Side-chain recognition between an antibody Fv and a TfoX N-terminal domain-containing protein

The target is a TfoX N-terminal domain-containing protein from Terriglobia: MPNKKEYLEFVTDWLAPLGEISERGMMGGHVLYCDGVVFALVANNVLYLKADDVTRPRFEALGLGPFRPFPDNPGTMQFHLPPAEFFEDSEVMEEWGWAAVEVGRRAQAKRKPKGPRGRKKK

The starting Fv, with heavy (H:) and light (L:) chains each numbered sequentially and distinguished by these prefixes from the unprefixed target, is: VH: EVQLVESGGNLVQPGGSLRLSCEVSGFTFSDYDMSWVRQAPGQGLEWLSIISSDGQIYYAESVKDRFTISRPDSKNTLYLQMNSLRAEDTGTYFCARGGKGFSSYLDVWGQGTTVTVSS VL: DIQMTQSPSSLSASVGDRVTITCQASQDVMMFVNWYQQKPGKAPKLLIYGASNLHTGVSSKFSGSGSGTHFTLTISSLQPEDIATYYCQQNFLESISFGGGTKVEIK

In silico complex, binder last:
Amino acid sequence: MPNKKEYLEFVTDWLAPLGEISERGMMGGHVLYCDGVVFALVANNVLYLKADDVTRPRFEALGLGPFRPFPDNPGTMQFHLPPAEFFEDSEVMEEWGWAAVEVGRRAQAKRKPKGPRGRKKK
Amino acid sequence: EVQLVESGGNLVQPGGSLRLSCEVSGFTFSDYDMSWVRQAPGQGLEWLSIISSDGQIYYAESVKDRFTISRPDSKNTLYLQMNSLRAEDTGTYFCARGGKGFSSYLDVWGQGTTVTVSS
Amino acid sequence: DIQMTQSPSSLSASVGDRVTITCQASQDVMMFVNWYQQKPGKAPKLLIYGASNLHTGVSSKFSGSGSGTHFTLTISSLQPEDIATYYCQQNFLESISFGGGTKVEIK
């Protein structure tokens, strides 16, 4: 199911306190960036926050399951549902949103991705 | 059993046109993304195009504006219309099924059909 | 577009050897890398999807790892039936591209 433009606009507006929010389309959804750092994805009109070994226990303790990108096959991604009040409480959004941005910064620091042709033009 | 069978490969002159077909069976065609991938003789794999189950279409820059992918609703057949063919389009053309879901991978491949573009 | 640099381009190893093939993406592709095996004259066959998930029916001697820009395929014990060319492939965003391939031979 494609992501609705209205939902994406709502999500990006809600996340705006974290920084400069941008999105890139892909097959099956969208990837969200904060100041050029991947921190979330949206699939089937649902937001998922990036996690790693540091933050994953918080999601698991609340039963916030990982995104399953392959409905008929095994496999998950390190992206998890936000907590229940995420879209109603700006303090919850900022706490969990900043944690996801920090995950993205840790991942970027390990890889140092770079390439003139890798910069998207659309 | 899931099967993909390409056909329509032929010898054609530069500037010519050709339509490839991929007949599918053993799965619900409308549920899956479909791709075309080619391989020049002795070379690696080159992705050409994908058409999603919901009709989104993407092309590799090398074939954009010359090739058209389609999957008519009433048929279990994927098509690739190739126009303005060039010598560098010579190769084996595979159709491939994308797995369901987010950013699909190519889980089933046909045997391929051979296209030769030569004077 | 996203470039996939695969290395080595070819290798020769003994039966029973552990073989590792690598791919480097020109930008962060998250976990969206797949691995395929192609024997001469045959269609490619999916081995690994989403960086590390073994496709149904594929031997567990194959394993994949990595995320971001660096990915590996490992063959735990090379056998004669594993002689093939192996390809990585990224499918991040609206882009799809293959690595150049690694030809694996015995001896």
């Amino acid at each position: 199911m494609p992501n609705k433009k209205e939902y994406l606009e709502f999500v990006t507006d809600w996340l705006a306190p974290l920084g400069e929010i941008s999105e890139r389309g892909m097959m099956g959804g969208h990837v969200l960036y904060c100041d050029g750092v991947v921190f979330a994805l949206v699939a089937n009109n649902v937001l998922y926050l990036k996690a790693d070994d540091v933050t994953r226990p918080r999601f698991e303790a609340l039963g916030l399951g990982p995104f399953r990108p392959f409905p008929d096959n095994p496999g998950t991604m390190q992206f998890h549902l936000p907590p229940a009040e995420f879209f109603e409480d700006s303090e919850v959004m900022e706490e969990w949103g900043w944690a996801a941005v920090e995950v993205g910064r840790r991942a970027q620091a390990k890889r140092k991705p770079k390439g003139p042709r890798g910069r998207k033009k659309k | 059993e899931v099967q993909l069978v390409e056909s329509g490969g032929n010898l054609v002159q530069p500037g010519g046109s050709l339509r490839l077909s991929c007949e599918v069976s053993g799965f619900t065609f409308s549920d899956y993304d479909m791709s075309w991938v080619r391989q020049a003789p002795g070379q690696g794999l080159e992705w050409l195009s994908i058409i999603s189950s919901d009709g989104q279409i993407y092309y590799a820059e090398s074939v954009k504006d010359r090739f058209t992918i389609s999957r008519p609703d009433s048929k279990n057949t994927l098509y690739l219309q190739m126009n303005s063919l060039r010598a560098e389009d010579t190769g084996t053309y595979f159709c491939a099924r994308g797995g369901k879901g987010f950013s699909s991978y190519l889980d089933v491949w046909g045997q391929g059909t051979t296209v030769t573009v030569s004077s | 577009d996203i470039q996939m640099t695969q290395s080595p381009s070819s290798l020769s190893a003994s039966v029973g050897d552990r073989v590792t093939i690598t791919c480097q993406a020109s930008q962060d592709v998250m976990m969206f890398v797949n691995w395929y095996q192609q024997k001469p004259g045959k269609a490619p066959k999916l081995l690994i999807y989403g960086a590390s998930n073994l496709h149904t029916g594929v031997s567990s001697k194959f394993s994949g790892s990595g995320s971001g820009t660096h990915f590996t395929l490992t063959i735990s014990s090379l056998q004669p039936e594993d002689i093939a060319t192996y390809y990585c492939q990224q499918n991040f965003l609206e882009s799809i591209s293959f690595g150049g391939g690694t030809k694996v031979e015995i001896k």

All structures and binding effects here are model predictions, so experiments might show something different.

The first round combines L:G50->D in CDR-L2 with L:L93->F in CDR-L3, and the variant is predicted to bind far less strongly than the starting design. Beforehand, L:G50 just grazes F70 and L:L93 rests against R24. The variant cannot be placed reliably on the target. A charge beside the F70 ring or extra bulk beside R24 could be responsible, but the pair does not separate them.

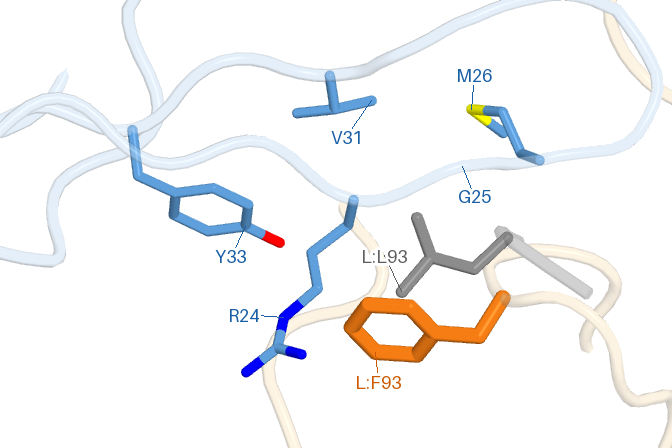
L:L93->F is shown near target R24, M26 and Y33, with the old side chain gray, the new one orange and target residues blue. Only one of the repeated predictions is pictured each time, with dashes for its possible hydrogen bonds; a bond that most other predictions lack is treated as absent in the text.

The second round pairs H:I50->G in CDR-H2 with L:M31->L in CDR-L1, and predicted engagement of the target is about unchanged. Glycine gives up most of the isoleucine's contact with M27, while the leucine keeps M77 and adds F70. H:D33 now meets M27, but the salt bridge from H:K100 to D72 disappears. Gains and losses may cancel, and the starting design is retained.

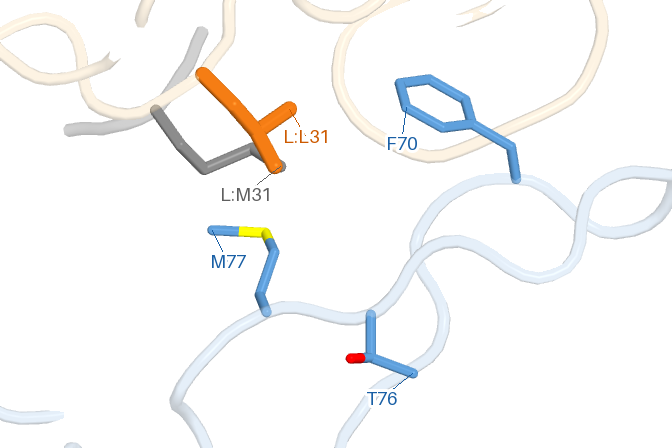
L:M31->L is shown with target F70, T76 and M77.

If H:S103->L is made in CDR-H3, the binder is expected to bind worse. Both residues form a main-chain hydrogen bond with M27, and leucine adds nonpolar contact with M26 and M27. These contacts do not explain the loss, and serine stays.

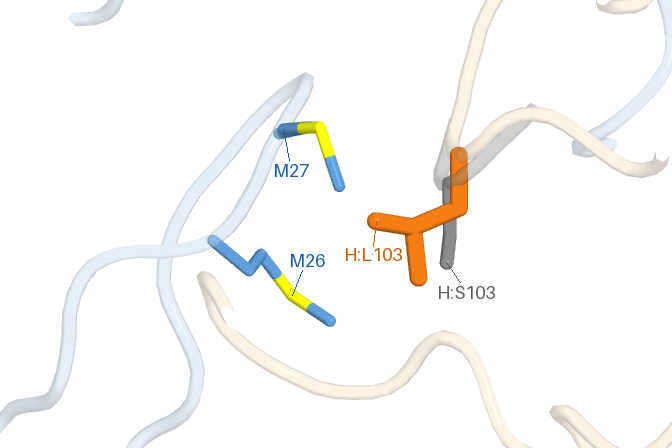
H:S103->L is shown with target M26 and M27.

The next round joins L:D28->A in CDR-L1 to the framework swap L:Y49->R, and predicted binding falls sharply. L:D28 has no persistent target contact beforehand, whereas L:Y49 lies against F70 and N73 and hydrogen-bonds to the P74 backbone. No dependable complex emerges, so neither swap can be singled out, and both are dropped.

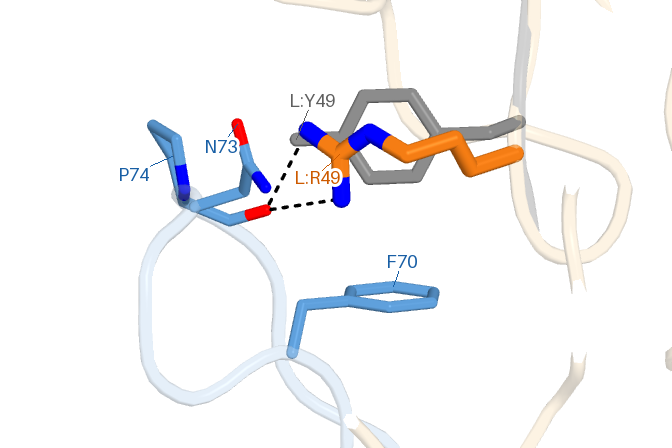
L:Y49->R is shown with target F70, N73 and P74.

With H:Y58->G in CDR-H2 and H:Y105->T in CDR-H3, predicted affinity goes down. Glycine loses the tyrosine's contact with M27. Threonine still touches F70 but lacks the hydrogen bond to N73, and the H:K100 salt bridge also breaks. Removing two rings plausibly leaves less nonpolar surface covered, though the cost of each is unknown.

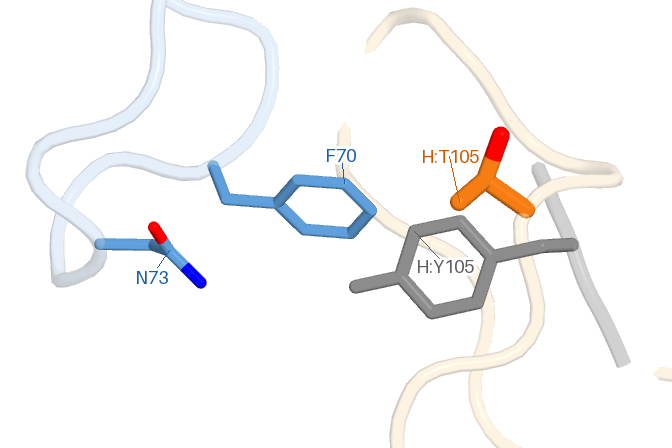
H:Y105->T is shown with target F70 and N73.

Taken alone, H:Y105->L gives a poorer modelled interface than the best design so far, still the starting one. Leucine touches P69 and F70 but cannot hydrogen-bond to N73 through its side chain. The binder shifts, H:F102 leaves G28 and G29, and H:K100 loses its salt bridge. A branched side chain appears to be a poor substitute for the flat ring here.

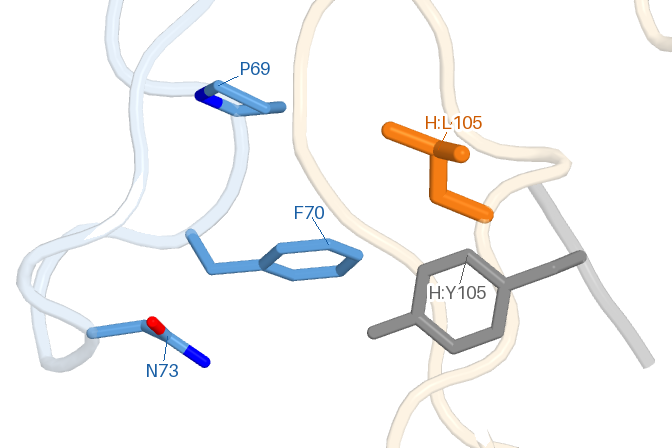
H:Y105->L is shown with target P69, F70 and N73.

The variant carrying H:D33->F in CDR-H1 and L:Y49->R is predicted to bind more strongly. The aspartate hardly reaches M27, whereas phenylalanine lies against it, a natural pairing of an aromatic ring with methionine. Arginine preserves the tyrosine's contacts with F70, N73 and the P74 backbone. The binder shifts, bringing H:W47 onto M27 and L:N53 onto F70 and G75, while hydrogen bonds from H:F102 to P69 and from H:Y105 to N73 are lost.

Better enclosure of M27 is a plausible cause, although neither swap is tested alone. Arginine at L:49 is evidently acceptable in this setting, despite the fourth round. Both swaps are carried forward as the best design so far.

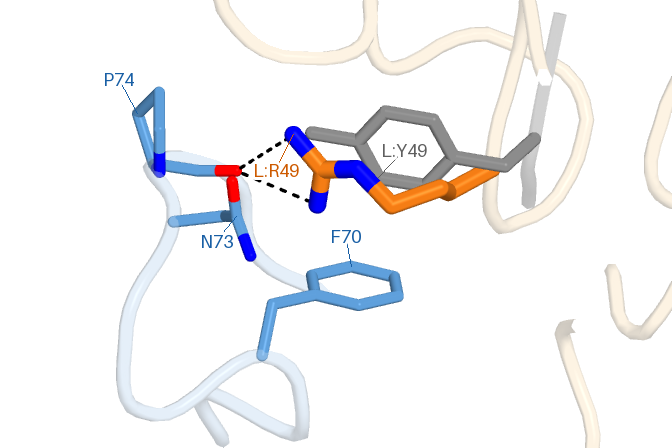
L:Y49->R is shown with target F70, N73 and P74.

The following round makes L:L93->F by itself, and the predicted outcome is a large loss of engagement. Phenylalanine keeps the leucine's contact with R24 and its main-chain hydrogen bond with M27, and it also reaches Y33. However, H:F33 comes off M27 and L:N53 loses a hydrogen bond to the T76 backbone. The larger ring may disturb how the binder sits, which would also fit the first round.

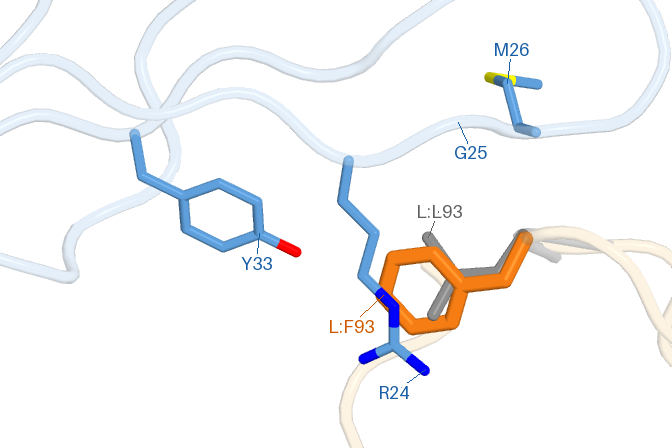
L:L93->F is shown with target R24, M26 and Y33.

If H:G101->P is made in CDR-H3, binding is expected to be much worse. Glycine only brushes G28 and N44, and proline presses more closely on G28. Yet H:W47 leaves M27, and both the H:K100 salt bridge and the L:R49 hydrogen bond to P74 vanish. Proline restricts the backbone, so the loop may need a shape that glycine permits.

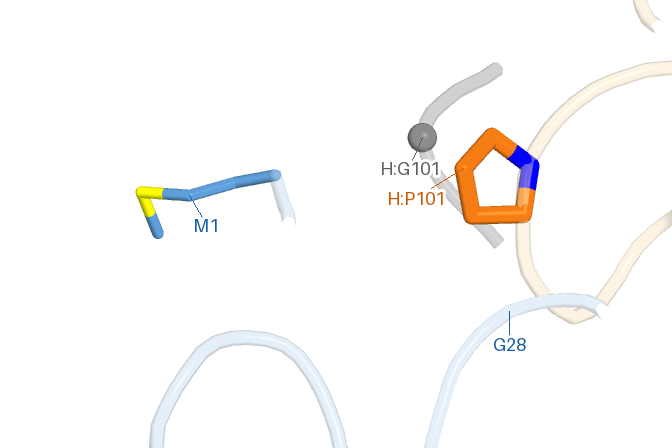
H:G101->P is shown with target M1 and G28.

For the neighbouring swap H:F102->G, predicted binding drops steeply. The phenylalanine sits among M26, G28, G29, L41, A43, F67 and P69, a largely nonpolar pocket where the target's glycines leave room for a ring. Without it, no reliable binding arrangement is found, suggesting that this side chain anchors the complex.

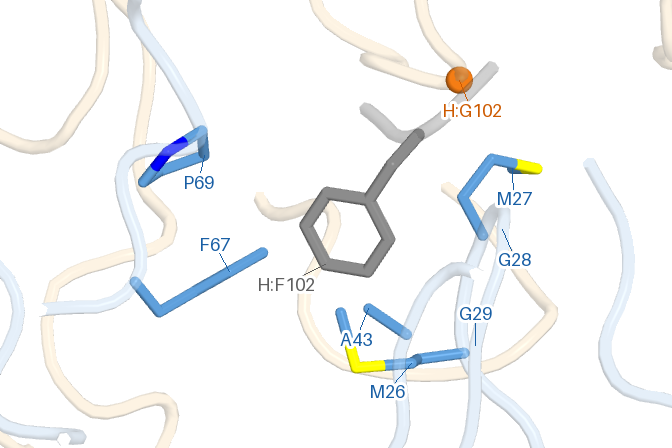
H:F102->G is shown with target M26, G28, G29, A43, F67 and P69.

With H:K100->L, also in CDR-H3, the affinity prediction is down. Leucine keeps the contact with P71 but cannot form the lysine's salt bridge with D72. L:R49 pairs with D72 instead and gives up its hydrogen bond to P74. That exchange seems inadequate, and lysine is kept.

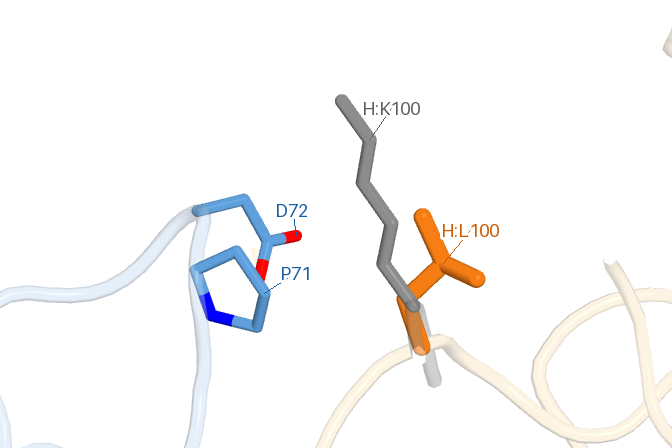
H:K100->L is shown with target P71 and D72.

The modelled interface with L:M30->E in CDR-L1 is better than that of the best design so far. Methionine touches V38 and F79. Glutamate retains V38 and forms a salt bridge with K50, while L:M31 takes over the contact with F79. The gain probably comes from adding a charge pair while keeping the nonpolar patch covered. This swap joins the two already adopted.

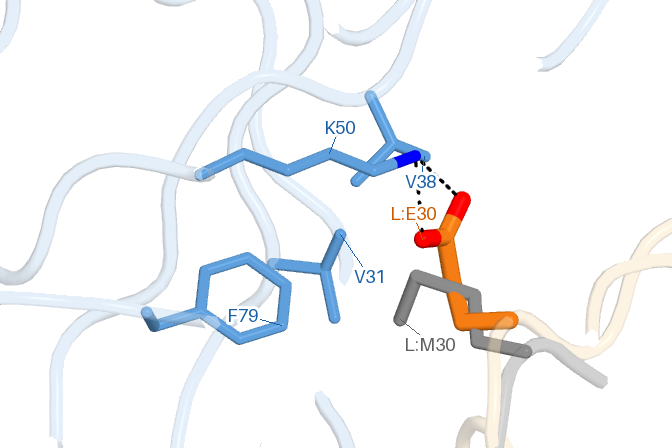
L:M30->E is shown with target V31, V38, K50 and F79.

The variant with H:F102->L and the CDR-L2 swap L:H55->N is predicted to bind less strongly. Leucine still occupies the pocket and picks up L41, but it no longer reaches A43 or P69. Asparagine loses the histidine's marginal contact with N73, and L:L93 and L:I96 lose their contacts with M27. Incomplete filling of the pocket is a reasonable explanation, though the second swap may contribute.

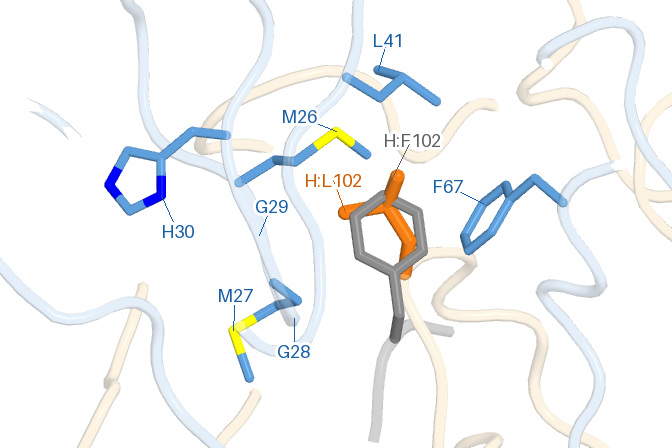
H:F102->L is shown with target M26, G28, G29, L41 and F67.

Another round combines H:F102->S with L:N53->T in CDR-L2, and predicted engagement suffers a large loss. The swaps replace the ring in the pocket and an asparagine that touches F70 and G75 and hydrogen-bonds to the T76 backbone. The resulting complex is too uncertain to describe. As with glycine, a small residue at H:102 could suffice to explain this, so the effect of threonine remains unknown.

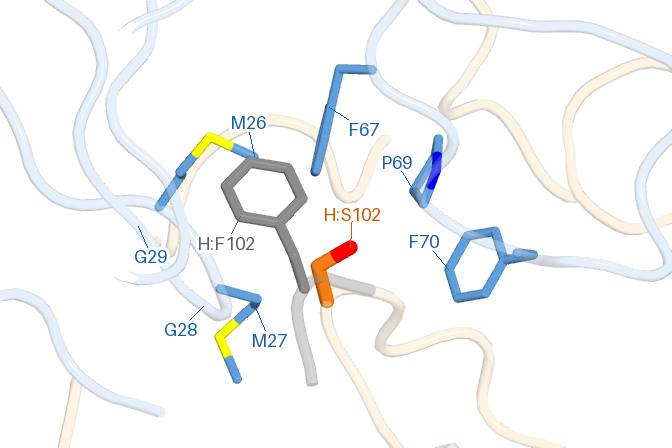
H:F102->S is shown with target M26, G28, G29, F67 and P69.

If H:Y32->H is made in CDR-H1, the binder is expected to bind worse. Tyrosine hydrogen-bonds to D72, while histidine makes no lasting target contact, probably because it is too short to reach the carboxylate. L:L93 and L:I96 again lose their contacts with M27, and tyrosine is kept.

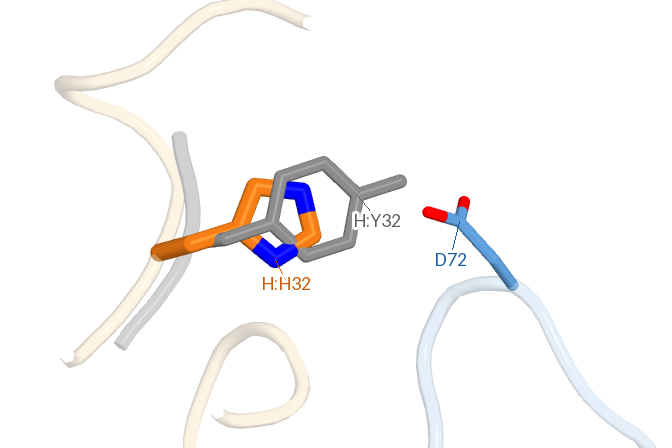
H:Y32->H is shown with target D72.

For H:Y105->F, predicted binding moves neither up nor down appreciably. Both rings lie against F70, and in the best design so far the tyrosine no longer hydrogen-bonds to N73. Together with the leucine result, this suggests that the ring matters more than its hydroxyl. The swap is not adopted.

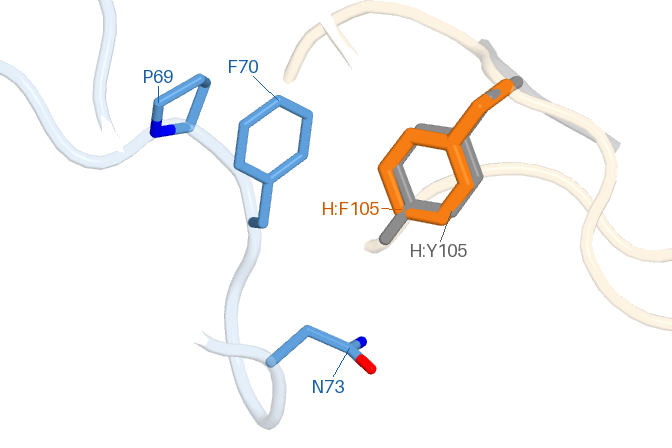
H:Y105->F is shown with target P69, F70 and N73.

The best design overall carries H:D33->F, L:Y49->R and L:M30->E. It has a confidently modelled interface and is predicted to bind far better than the starting design.

Its sequence is: VH: EVQLVESGGNLVQPGGSLRLSCEVSGFTFSDYFMSWVRQAPGQGLEWLSIISSDGQIYYAESVKDRFTISRPDSKNTLYLQMNSLRAEDTGTYFCARGGKGFSSYLDVWGQGTTVTVSS VL: DIQMTQSPSSLSASVGDRVTITCQASQDVEMFVNWYQQKPGKAPKLLIRGASNLHTGVSSKFSGSGSGTHFTLTISSLQPEDIATYYCQQNFLESISFGGGTKVEIK

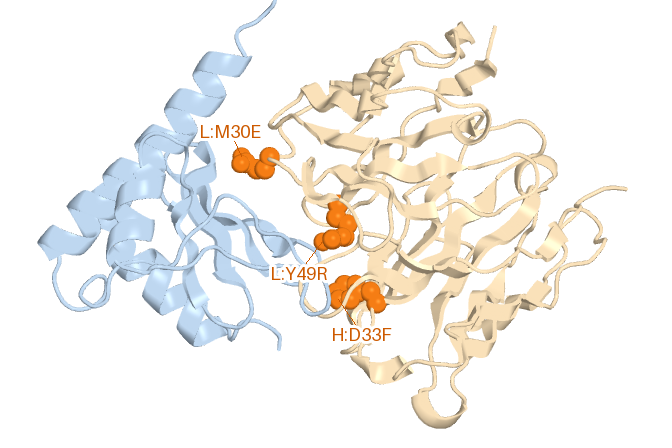
The final complex is shown with the target pale blue, the binder pale orange and the side chains that differ from the start as orange spheres.

Against this target, the predictions favor a nonpolar core with matched polar groups around it. Phenylalanine at H:102 fills the pocket between M26, G28, G29, F67 and P69. Aromatic and aliphatic side chains, including H:F33, H:W47, H:Y58 and L:I96, surround M27, and either tyrosine or phenylalanine at H:105 covers F70. Around this core, the favored design offers D72 a positive charge at H:100 and a long hydrogen-bond donor at H:32, and offers K50 a carboxylate at L:30. It also pairs L:D28 with R111, although that pairing is not tested alone.

The predictions disfavor shrinking H:102, placing proline at H:101, and putting leucine at H:100 or H:105. They also disfavor leucine at H:103 and phenylalanine at L:93, where added bulk makes new contacts yet weakens the modelled binding.